A loop lysine, met by acidic and aromatic antibody side chains together, is the most distinctive residue of this site on the MaoC/PaaZ C-terminal domain-containing protein from Bacillaceae. All structures and binding outcomes described here come from computation, not measurement.

Target: MSPTSMISHRLIFSKQDIRDYAEVSGDFNPIHLSEKDAKRMGFKACLVHGMLVMGRIGAVCRAQLGIEAFIKDYDIRFQAPVYVESPYELELEMEGHELSFHLYSKAGSSVIKGKTKINTSRMEDHHEW

Starting antibody Fv: VH: QVQLVQSGGGLVKPGGSLRLSCAASGFDFSRAGMSWIRQAPGKGLEWVSDIWSSGTFKEYADFVKGRLTISRDNVKNSMYLHMNSLRVEDTAVYYCARIPDYYYVWGQGTLVTVSA VL: EIVMTQSPGTLSLSPGETATLSCRASQMIFDDDVAWYQQRRGQAPRLLIYGASNRATDTPDRFRGSGSGTDFILTISRLEPEDFAVYYCQYNFGTTYTFGQGTKLEIK

Modelled complex:
Amino acid sequence: MSPTSMISHRLIFSKQDIRDYAEVSGDFNPIHLSEKDAKRMGFKACLVHGMLVMGRIGAVCRAQLGIEAFIKDYDIRFQAPVYVESPYELELEMEGHELSFHLYSKAGSSVIKGKTKINTSRMEDHHEW
Amino acid sequence: QVQLVQSGGGLVKPGGSLRLSCAASGFDFSRAGMSWIRQAPGKGLEWVSDIWSSGTFKEYADFVKGRLTISRDNVKNSMYLHMNSLRVEDTAVYYCARIPDYYYVWGQGTLVTVSA
Amino acid sequence: EIVMTQSPGTLSLSPGETATLSCRASQMIFDDDVAWYQQRRGQAPRLLIYGASNRATDTPDRFRGSGSGTDFILTISRLEPEDFAVYYCQYNFGTTYTFGQGTKLEIK
């Protein structure tokens, strides 16, 4: 049995990423697209769409670990907003059939934490980390 | 009680090297981003470098890239600034600081003097 | 990038007077991200005010922070000799943390 795997990955969501996602998803809520409106609503900057954050985490899982995430049996908590143009550190840890993920701010504060189960048949197909 | 205790400064000639140390206590150092900030004599505060909690990601001000490097040891709860190829204009008090959600917590400062 | 601009550069006053120090952000920011520090000669900066208006534990009540948006003010009433120091405002959000250039409060 392979030991657990641990990966750190830098995440930043650009303004262009947000515009592209809004067009594809149809979610043009100004909290994501207008800094004036986001700040008036009490946020420090524009917020990244929650589903875009999940999609990016899934893409990192596929690219770096060779696994499909968020298929079933997952729990995710957004403990703070993910801000557009702000850097974050994603930590991924596989332990058996379970993937744990954490997103941290530069200060070290937890922004997202969660777990998901993964299909074990994909583990044998993973590539060197 | 959060504390940052610094050491490692001194007098060095141009082209010389020093290592500054910052020992942390009173908080979970392994979950905190850390920073170096300096202040030349009679001047204001100038950001030097940041290091993320894991130590994997680091940022540097443009003036220090390639000469000063930041590192951390999360087992010893310590952060370091490795200073090489020092110039007279690097003369300053160097502060370590915990990167905040709200405000910095500062070490006491370490004087580095670069003089022929 | 946010630039914090302090004024005046130097303020000359006598003990007992009231000092008003200004800090202007280059764009609208949250007051949660604004702090004020005092630096006495030969000492490290010391936190006075966080979140634009909240006094740190050991900050005397003669220090008052106010303001929002782009304009932030530190007011020091009934100046005492130890208050003559350099004061910095700071914005601490995003990828870099930005300090104002400082206001020196000196004895007239």

Numbering runs sequentially along each chain, and residues without a chain label belong to the target. The lysine, Lys106, initially pairs with heavy-chain Asp50 and Glu59 and lies against heavy-chain Trp52. The heavy chain also covers the strand residues Arg10, Glu89 and Tyr104, while the light chain meets the Lys39 to Ala45 stretch. Each design is built from, and compared with, the running best.

Here heavy-chain p.Asp28Thr/p.Phe57Ile with light-chain p.Phe30Ile/p.Asn92Ser keeps predicted binding steady. The isoleucines give up Ser8 and His9 in CDR-H2 and Gly42 in CDR-L1, suggesting that those contacts are dispensable. The other positions make no steady contact, and the starting design stays.

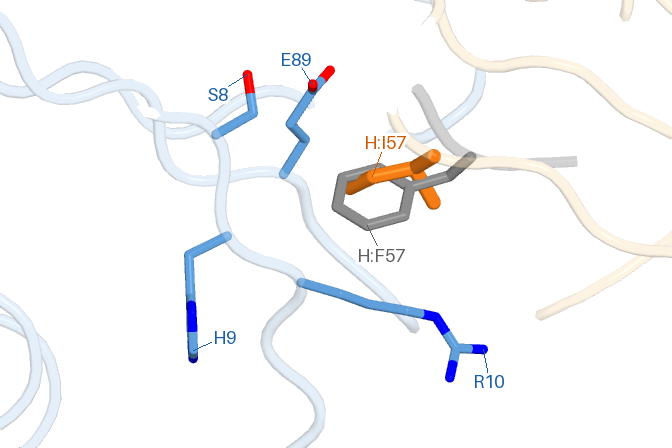
Heavy-chain p.Phe57Ile beside Ser8, His9, Arg10 and Glu89, with the old side chain gray, the new orange and target residues blue. Dashes in these pictures mark polar contacts in a single prediction; only those that persist from model to model count as bonds in the text.

Predicted binding after heavy-chain p.Trp52Phe/p.Thr56Lys/p.Phe57Val with light-chain p.Asn92Asp improves. In CDR-H2, the smaller heavy-chain Phe52 and Val57 retain the Pro87 to Glu89 surface and Arg10, and heavy-chain Lys56 reaches Ser8. Light-chain Asp92 in CDR-L3 forms a salt bridge to Lys106 as heavy-chain Glu59 loses its own. Credit cannot be divided, and all four mutations enter the running best.

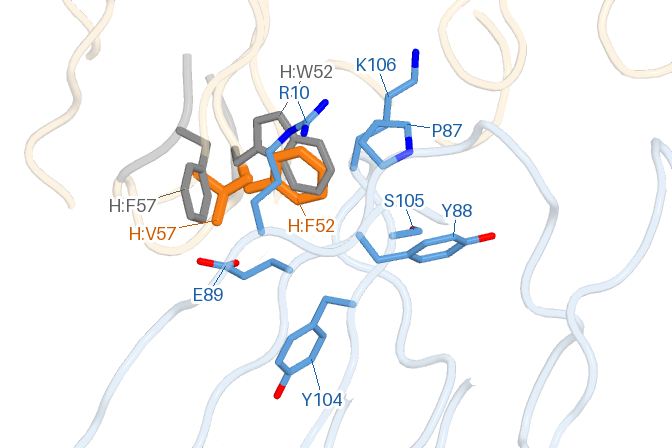
Heavy-chain p.Trp52Phe/p.Phe57Val with Arg10, Pro87, Glu89 and Lys106.

For heavy-chain p.Gly33Asp with light-chain p.Phe30Tyr, the predicted verdict is a greatly impaired binder. No reliable pose emerges. Heavy-chain Gly33 in CDR-H1 had bonded backbone to backbone with Ala107, where aspartate may not fit, although the tyrosine, replacing a ring against Lys39 to Lys44, could also contribute.

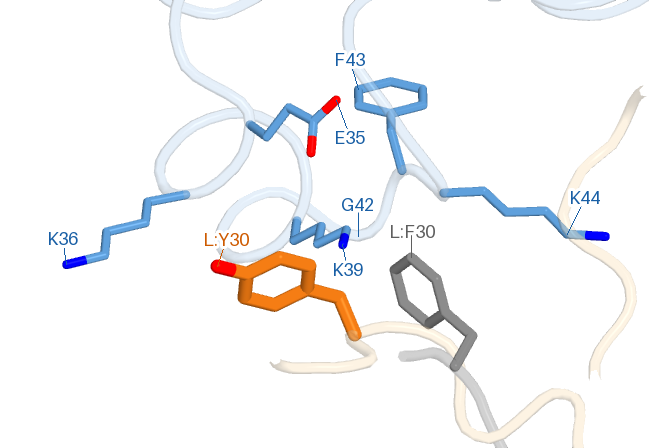
Light-chain p.Phe30Tyr laid onto the earlier pose, near Lys39, Gly42, Phe43 and Lys44.

Heavy-chain p.Arg31Lys/p.Ser53Met raises predicted binding. Heavy-chain position 31 only grazes Ala107 and Gly108, before and after. Heavy-chain Met53 rests on Tyr104, whereas serine merely brushed Glu89, so covering the aromatic ring is the likelier benefit. Both mutations are carried forward.

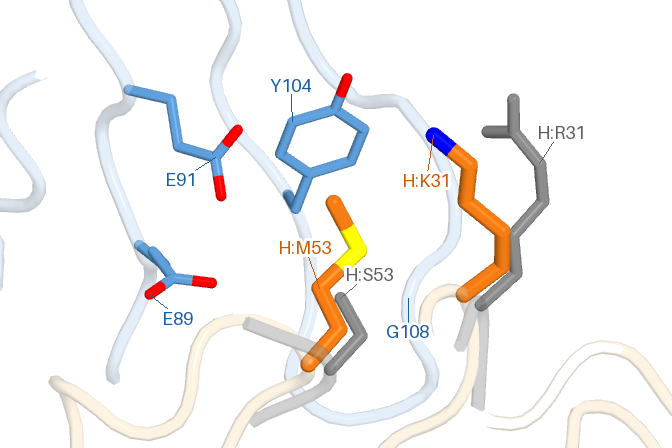
Heavy-chain p.Ser53Met/p.Arg31Lys with Glu89, Glu91, Tyr104 and Gly108.

Modelled binding after heavy-chain p.Pro100Gly with light-chain p.Phe30Ile improves. The CDR-H3 glycine, like proline, scarcely meets Ala107. Light-chain Ile30 contacts Lys39 and Gly42 rather than Lys44, which now pairs with light-chain Asp31, and heavy-chain Ser54 gains a backbone hydrogen bond to Glu89. Removing the ring may make room for the charge pair. This becomes the running best.

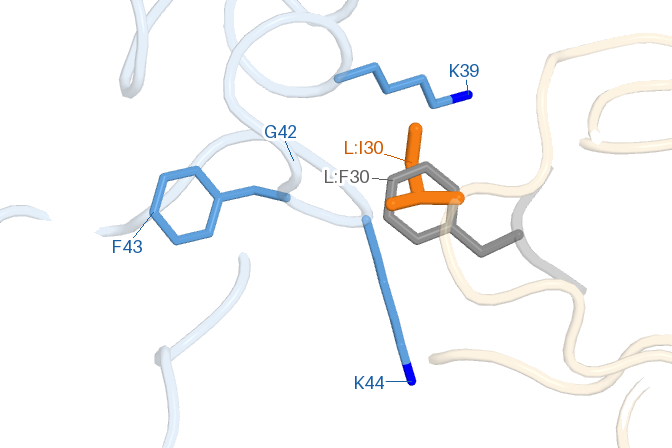
Light-chain p.Phe30Ile with Lys39, Gly42, Phe43 and Lys44.

The heavy-chain p.Met53Thr and light-chain p.Asp31Thr variant is predicted to be an impaired binder. Heavy-chain Thr53 trades Tyr104 packing for a hydrogen bond to Glu89, and light-chain Thr31 touches Lys44 without pairing its charge. New contacts elsewhere apparently do not compensate, and the design is dropped.

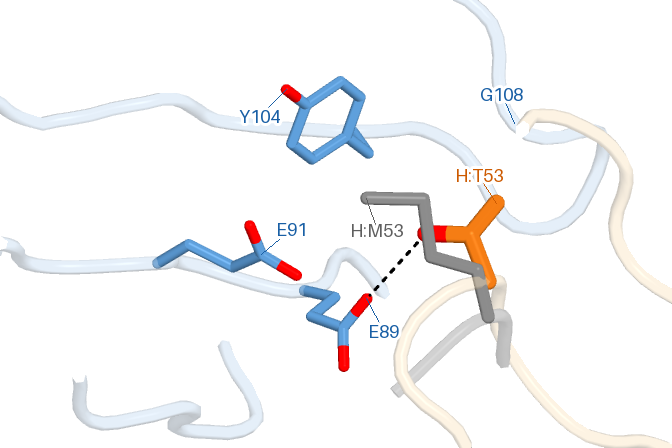
Heavy-chain p.Met53Thr with Glu89, Glu91 and Tyr104.

Here heavy-chain p.Phe52Tyr/p.Met53Lys leaves predicted binding about level. The tyrosine adds a hydrogen bond to the Pro87 backbone, and the lysine bridges to Glu91 while still covering Tyr104. Such polar gains may only repay the cost of shedding water. The running best is unchanged.

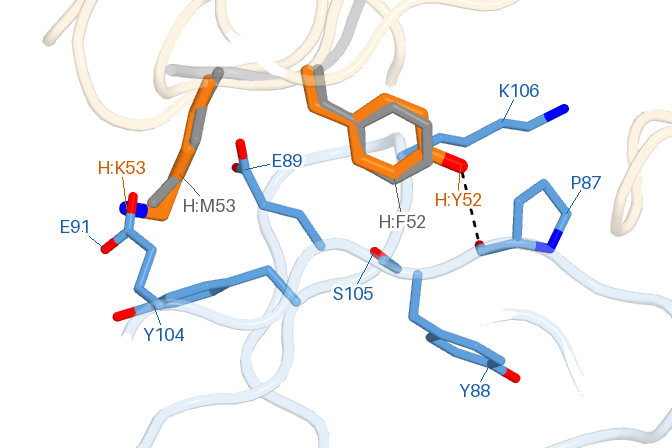
Heavy-chain p.Phe52Tyr/p.Met53Lys with Pro87, Glu91, Tyr104 and Lys106.

Predicted binding after heavy-chain p.Ala32Trp/p.Phe52His/p.Ile99Tyr/p.Asp101Asn deteriorates sharply. The complex cannot be placed with confidence. All four original residues border the Ser105 to Ser109 loop, so crowding or lost packing there is plausible, but no single cause can be identified.

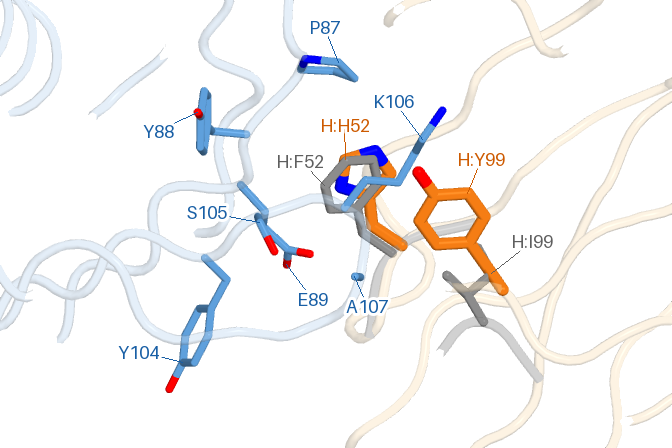
Heavy-chain p.Phe52His/p.Ile99Tyr with Pro87, Glu89, Lys106 and Ala107.

For heavy-chain p.Ala32Phe/p.Glu59Gln with light-chain p.Asp33Phe/p.Gly94Ser, the computed verdict is a weaker binder. The heavy-chain Glu59 salt bridge to Arg10 becomes a neutral hydrogen bond, and light-chain Ser94 lacks glycine's backbone bond to Lys106. These losses seem to outweigh the new packing of light-chain Phe33 on Lys44.

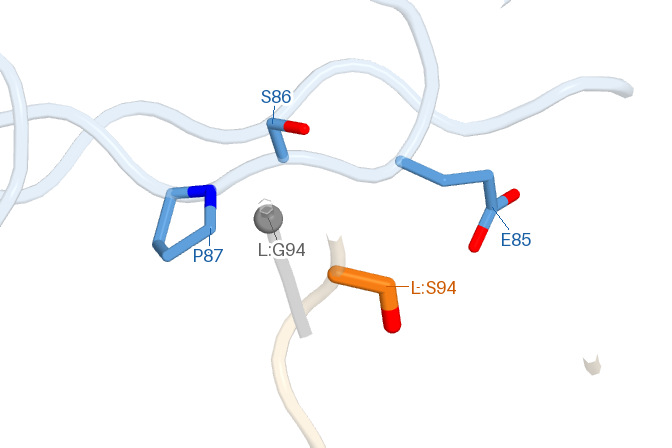
Light-chain p.Gly94Ser beside Glu85, Ser86 and Pro87.

Heavy-chain p.Val57Arg with light-chain p.Ile30Phe greatly lowers predicted binding. The arginine hydrogen-bonds to Ser8 but brings positive charge alongside Arg10. The phenylalanine returns to Lys44, and light-chain Asp31 loses its packing there. Either may contribute, as may lost hydrogen bonds to Glu89 and Lys39.

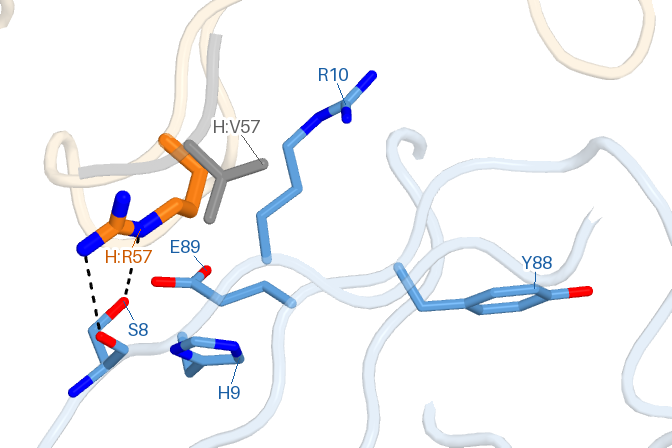
Heavy-chain p.Val57Arg with Ser8, His9, Arg10 and Glu89.

Expected binding after heavy-chain p.Met53Thr with light-chain p.Asp31Ser/p.Asp92Asn/p.Phe93Tyr deteriorates. Tyr104 packing disappears, together with the light-chain salt bridges to Lys44 and Lys106. Hydrogen bonds to Glu89, Lys106 and the Val84 backbone appear to be poor substitutes.

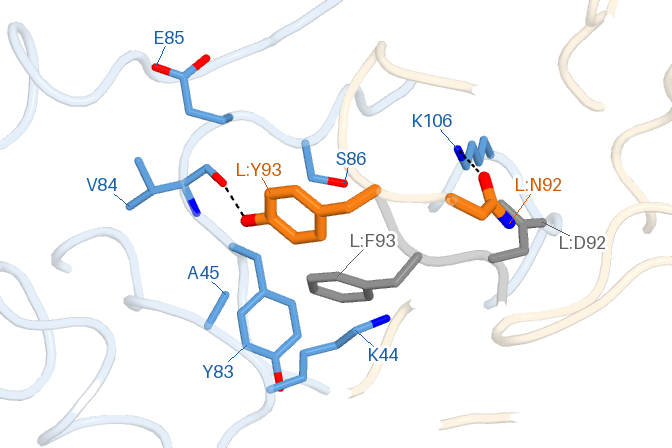
Light-chain p.Phe93Tyr/p.Asp92Asn with Ala45, Tyr83, Val84 and Lys106.

The light-chain p.Asp31Ser/p.Phe93Ala variant is also modelled as an impaired binder. Serine makes no steady contact with Lys44, and alanine is too short for the Lys44, Ala45 and Tyr83 surface that the CDR-L3 ring covered. Both losses probably matter.

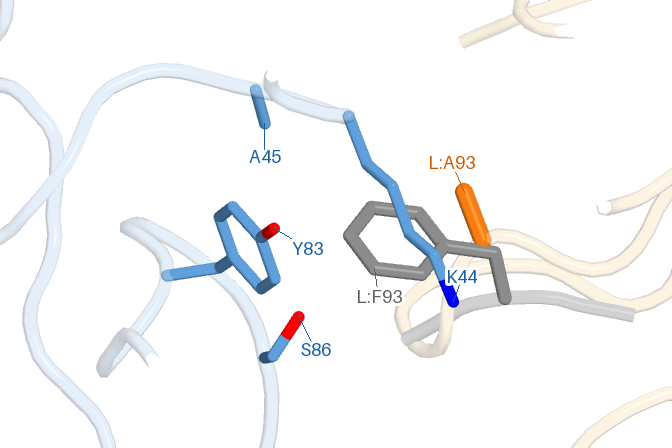
Light-chain p.Phe93Ala with Lys44, Ala45, Tyr83 and Ser86.

Here heavy-chain p.Met53Ser/p.Lys56Ser/p.Val57Phe with light-chain p.Ile30Phe markedly lowers predicted binding. The serines surrender packing on Tyr104 and Ser8, and heavy-chain Phe57 keeps Arg10 but loses Glu89. Light-chain Phe30 again seems to displace its neighbouring aspartate from packing on Lys44.

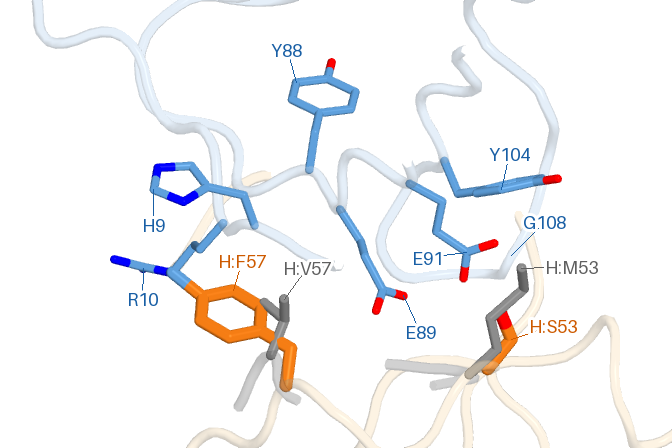
Heavy-chain p.Val57Phe/p.Met53Ser with Arg10, Glu89 and Tyr104.

Predicted binding after heavy-chain p.Gly33Ser/p.Asp50Tyr/p.Gly100Arg with light-chain p.Ile30Val declines. Heavy-chain Tyr50 lies against Lys106 but cannot pair its charge, heavy-chain Ser33 bonds to the Lys106 backbone instead of Ala107, and the arginine finds no steady partner. The valine keeps Lys39 and Gly42, which points toward the heavy-chain mutations as the cause.

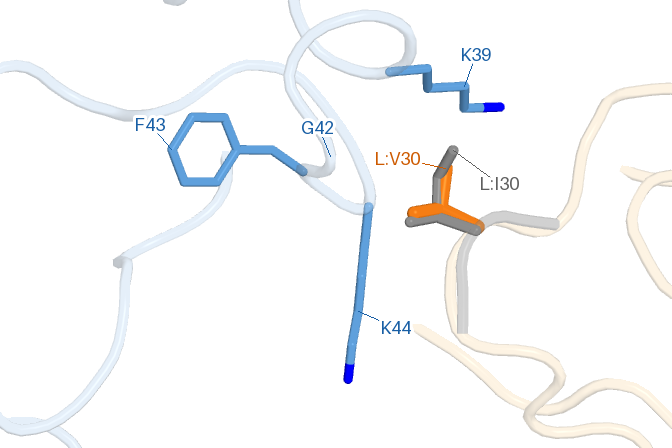
Light-chain p.Ile30Val with Lys39, Gly42 and Phe43.

For heavy-chain p.Phe52Trp with light-chain p.Ile30Tyr, the predicted verdict is an impaired binder. Tryptophan loses Tyr88, while tyrosine keeps Lys39 and Gly42 and adds Arg40. These modest contact changes do not clearly explain the result.

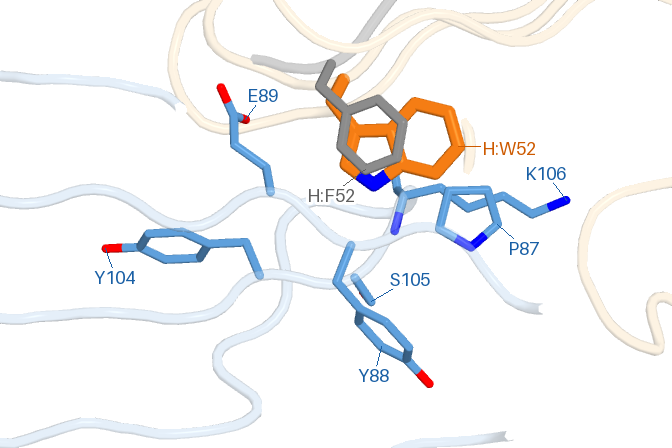
Heavy-chain p.Phe52Trp with Pro87, Tyr88, Glu89 and Lys106.

Heavy-chain p.Glu59Tyr with light-chain p.Ile30Trp lowers modelled binding. Tyrosine touches Arg10 without a salt bridge, and tryptophan moves onto Lys44 as light-chain Asp31 lets go. Aromatic packing apparently does not replace these charge pairs.

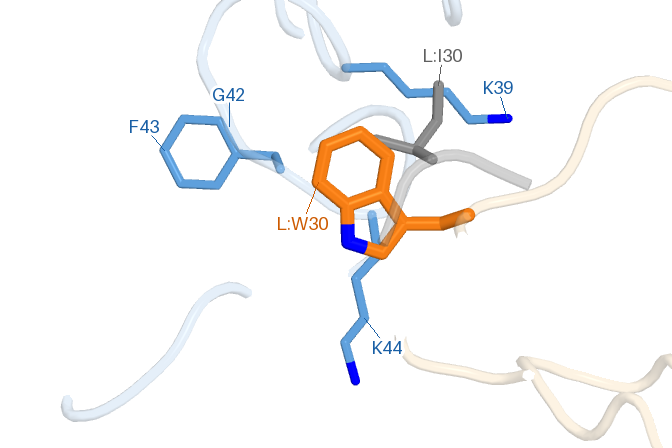
Light-chain p.Ile30Trp near Lys39, Gly42 and Lys44, with the old binder laid onto the new pose.

Predicted binding after heavy-chain p.Gly100Pro/p.Tyr104Trp with light-chain p.Phe93Asn/p.Gly94Glu deteriorates. The heavy-chain positions make little contact either way. Light-chain Asn93 abandons the Tyr83 surface; light-chain Glu94 partly occupies it but loses the backbone bond to Lys106. The CDR-L3 changes are therefore the likelier explanation.

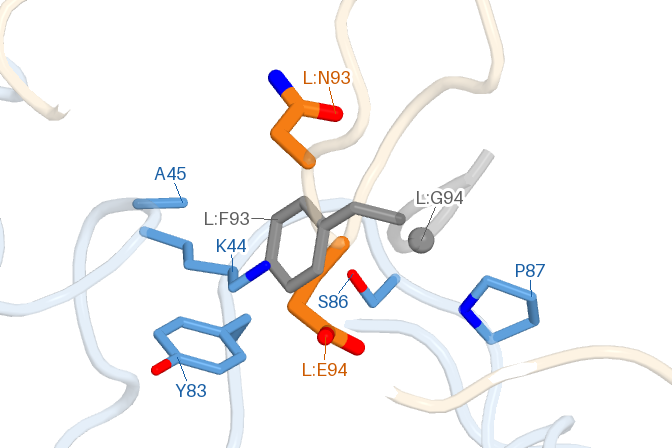
Light-chain p.Gly94Glu/p.Phe93Asn with Lys44, Tyr83, Ser86 and Pro87.

The best design overall combines heavy-chain p.Arg31Lys/p.Trp52Phe/p.Ser53Met/p.Thr56Lys/p.Phe57Val/p.Pro100Gly with light-chain p.Phe30Ile/p.Asn92Asp. Its interface is modelled with confidence, and it is predicted to bind far better than the starting design.

Final sequence: VH: QVQLVQSGGGLVKPGGSLRLSCAASGFDFSKAGMSWIRQAPGKGLEWVSDIFMSGKVKEYADFVKGRLTISRDNVKNSMYLHMNSLRVEDTAVYYCARIGDYYYVWGQGTLVTVSA VL: EIVMTQSPGTLSLSPGETATLSCRASQMIIDDDVAWYQQRRGQAPRLLIYGASNRATDTPDRFRGSGSGTDFILTISRLEPEDFAVYYCQYDFGTTYTFGQGTKLEIK

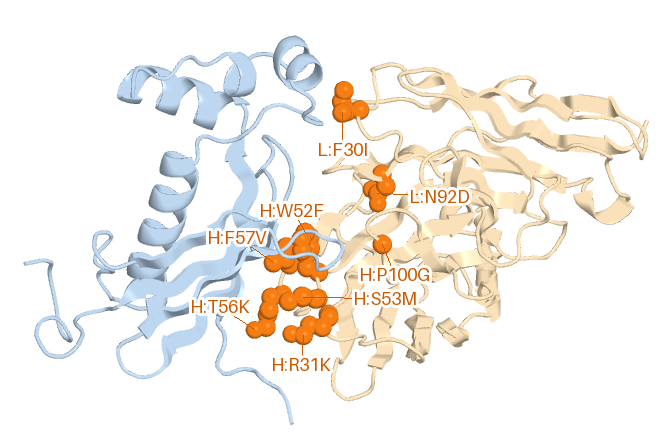
The final complex, with the target pale blue, the binder pale orange and side chains that differ from the start as orange spheres.

Because mutations always come in groups, individual preferences remain inferences. The predictions favor carboxylates facing the target's basic residues: heavy-chain Asp50 and light-chain Asp92 at Lys106, heavy-chain Glu59 at Arg10, and light-chain Asp31 at Lys44. They favor phenylalanine, or possibly tyrosine, at heavy-chain 52 against Pro87 to Glu89, a long side chain at heavy-chain 53 over Tyr104, and phenylalanine at light-chain 93 against Ala45 and Tyr83. Compact aliphatic residues suit heavy-chain 57 and light-chain 30, while glycines at heavy-chain 33 and light-chain 94 preserve backbone bonds to Ala107 and Lys106. They disfavor neutralizing those carboxylates, short polar residues at heavy-chain 53, rings at light-chain 30, and added bulk around the Lys106 loop.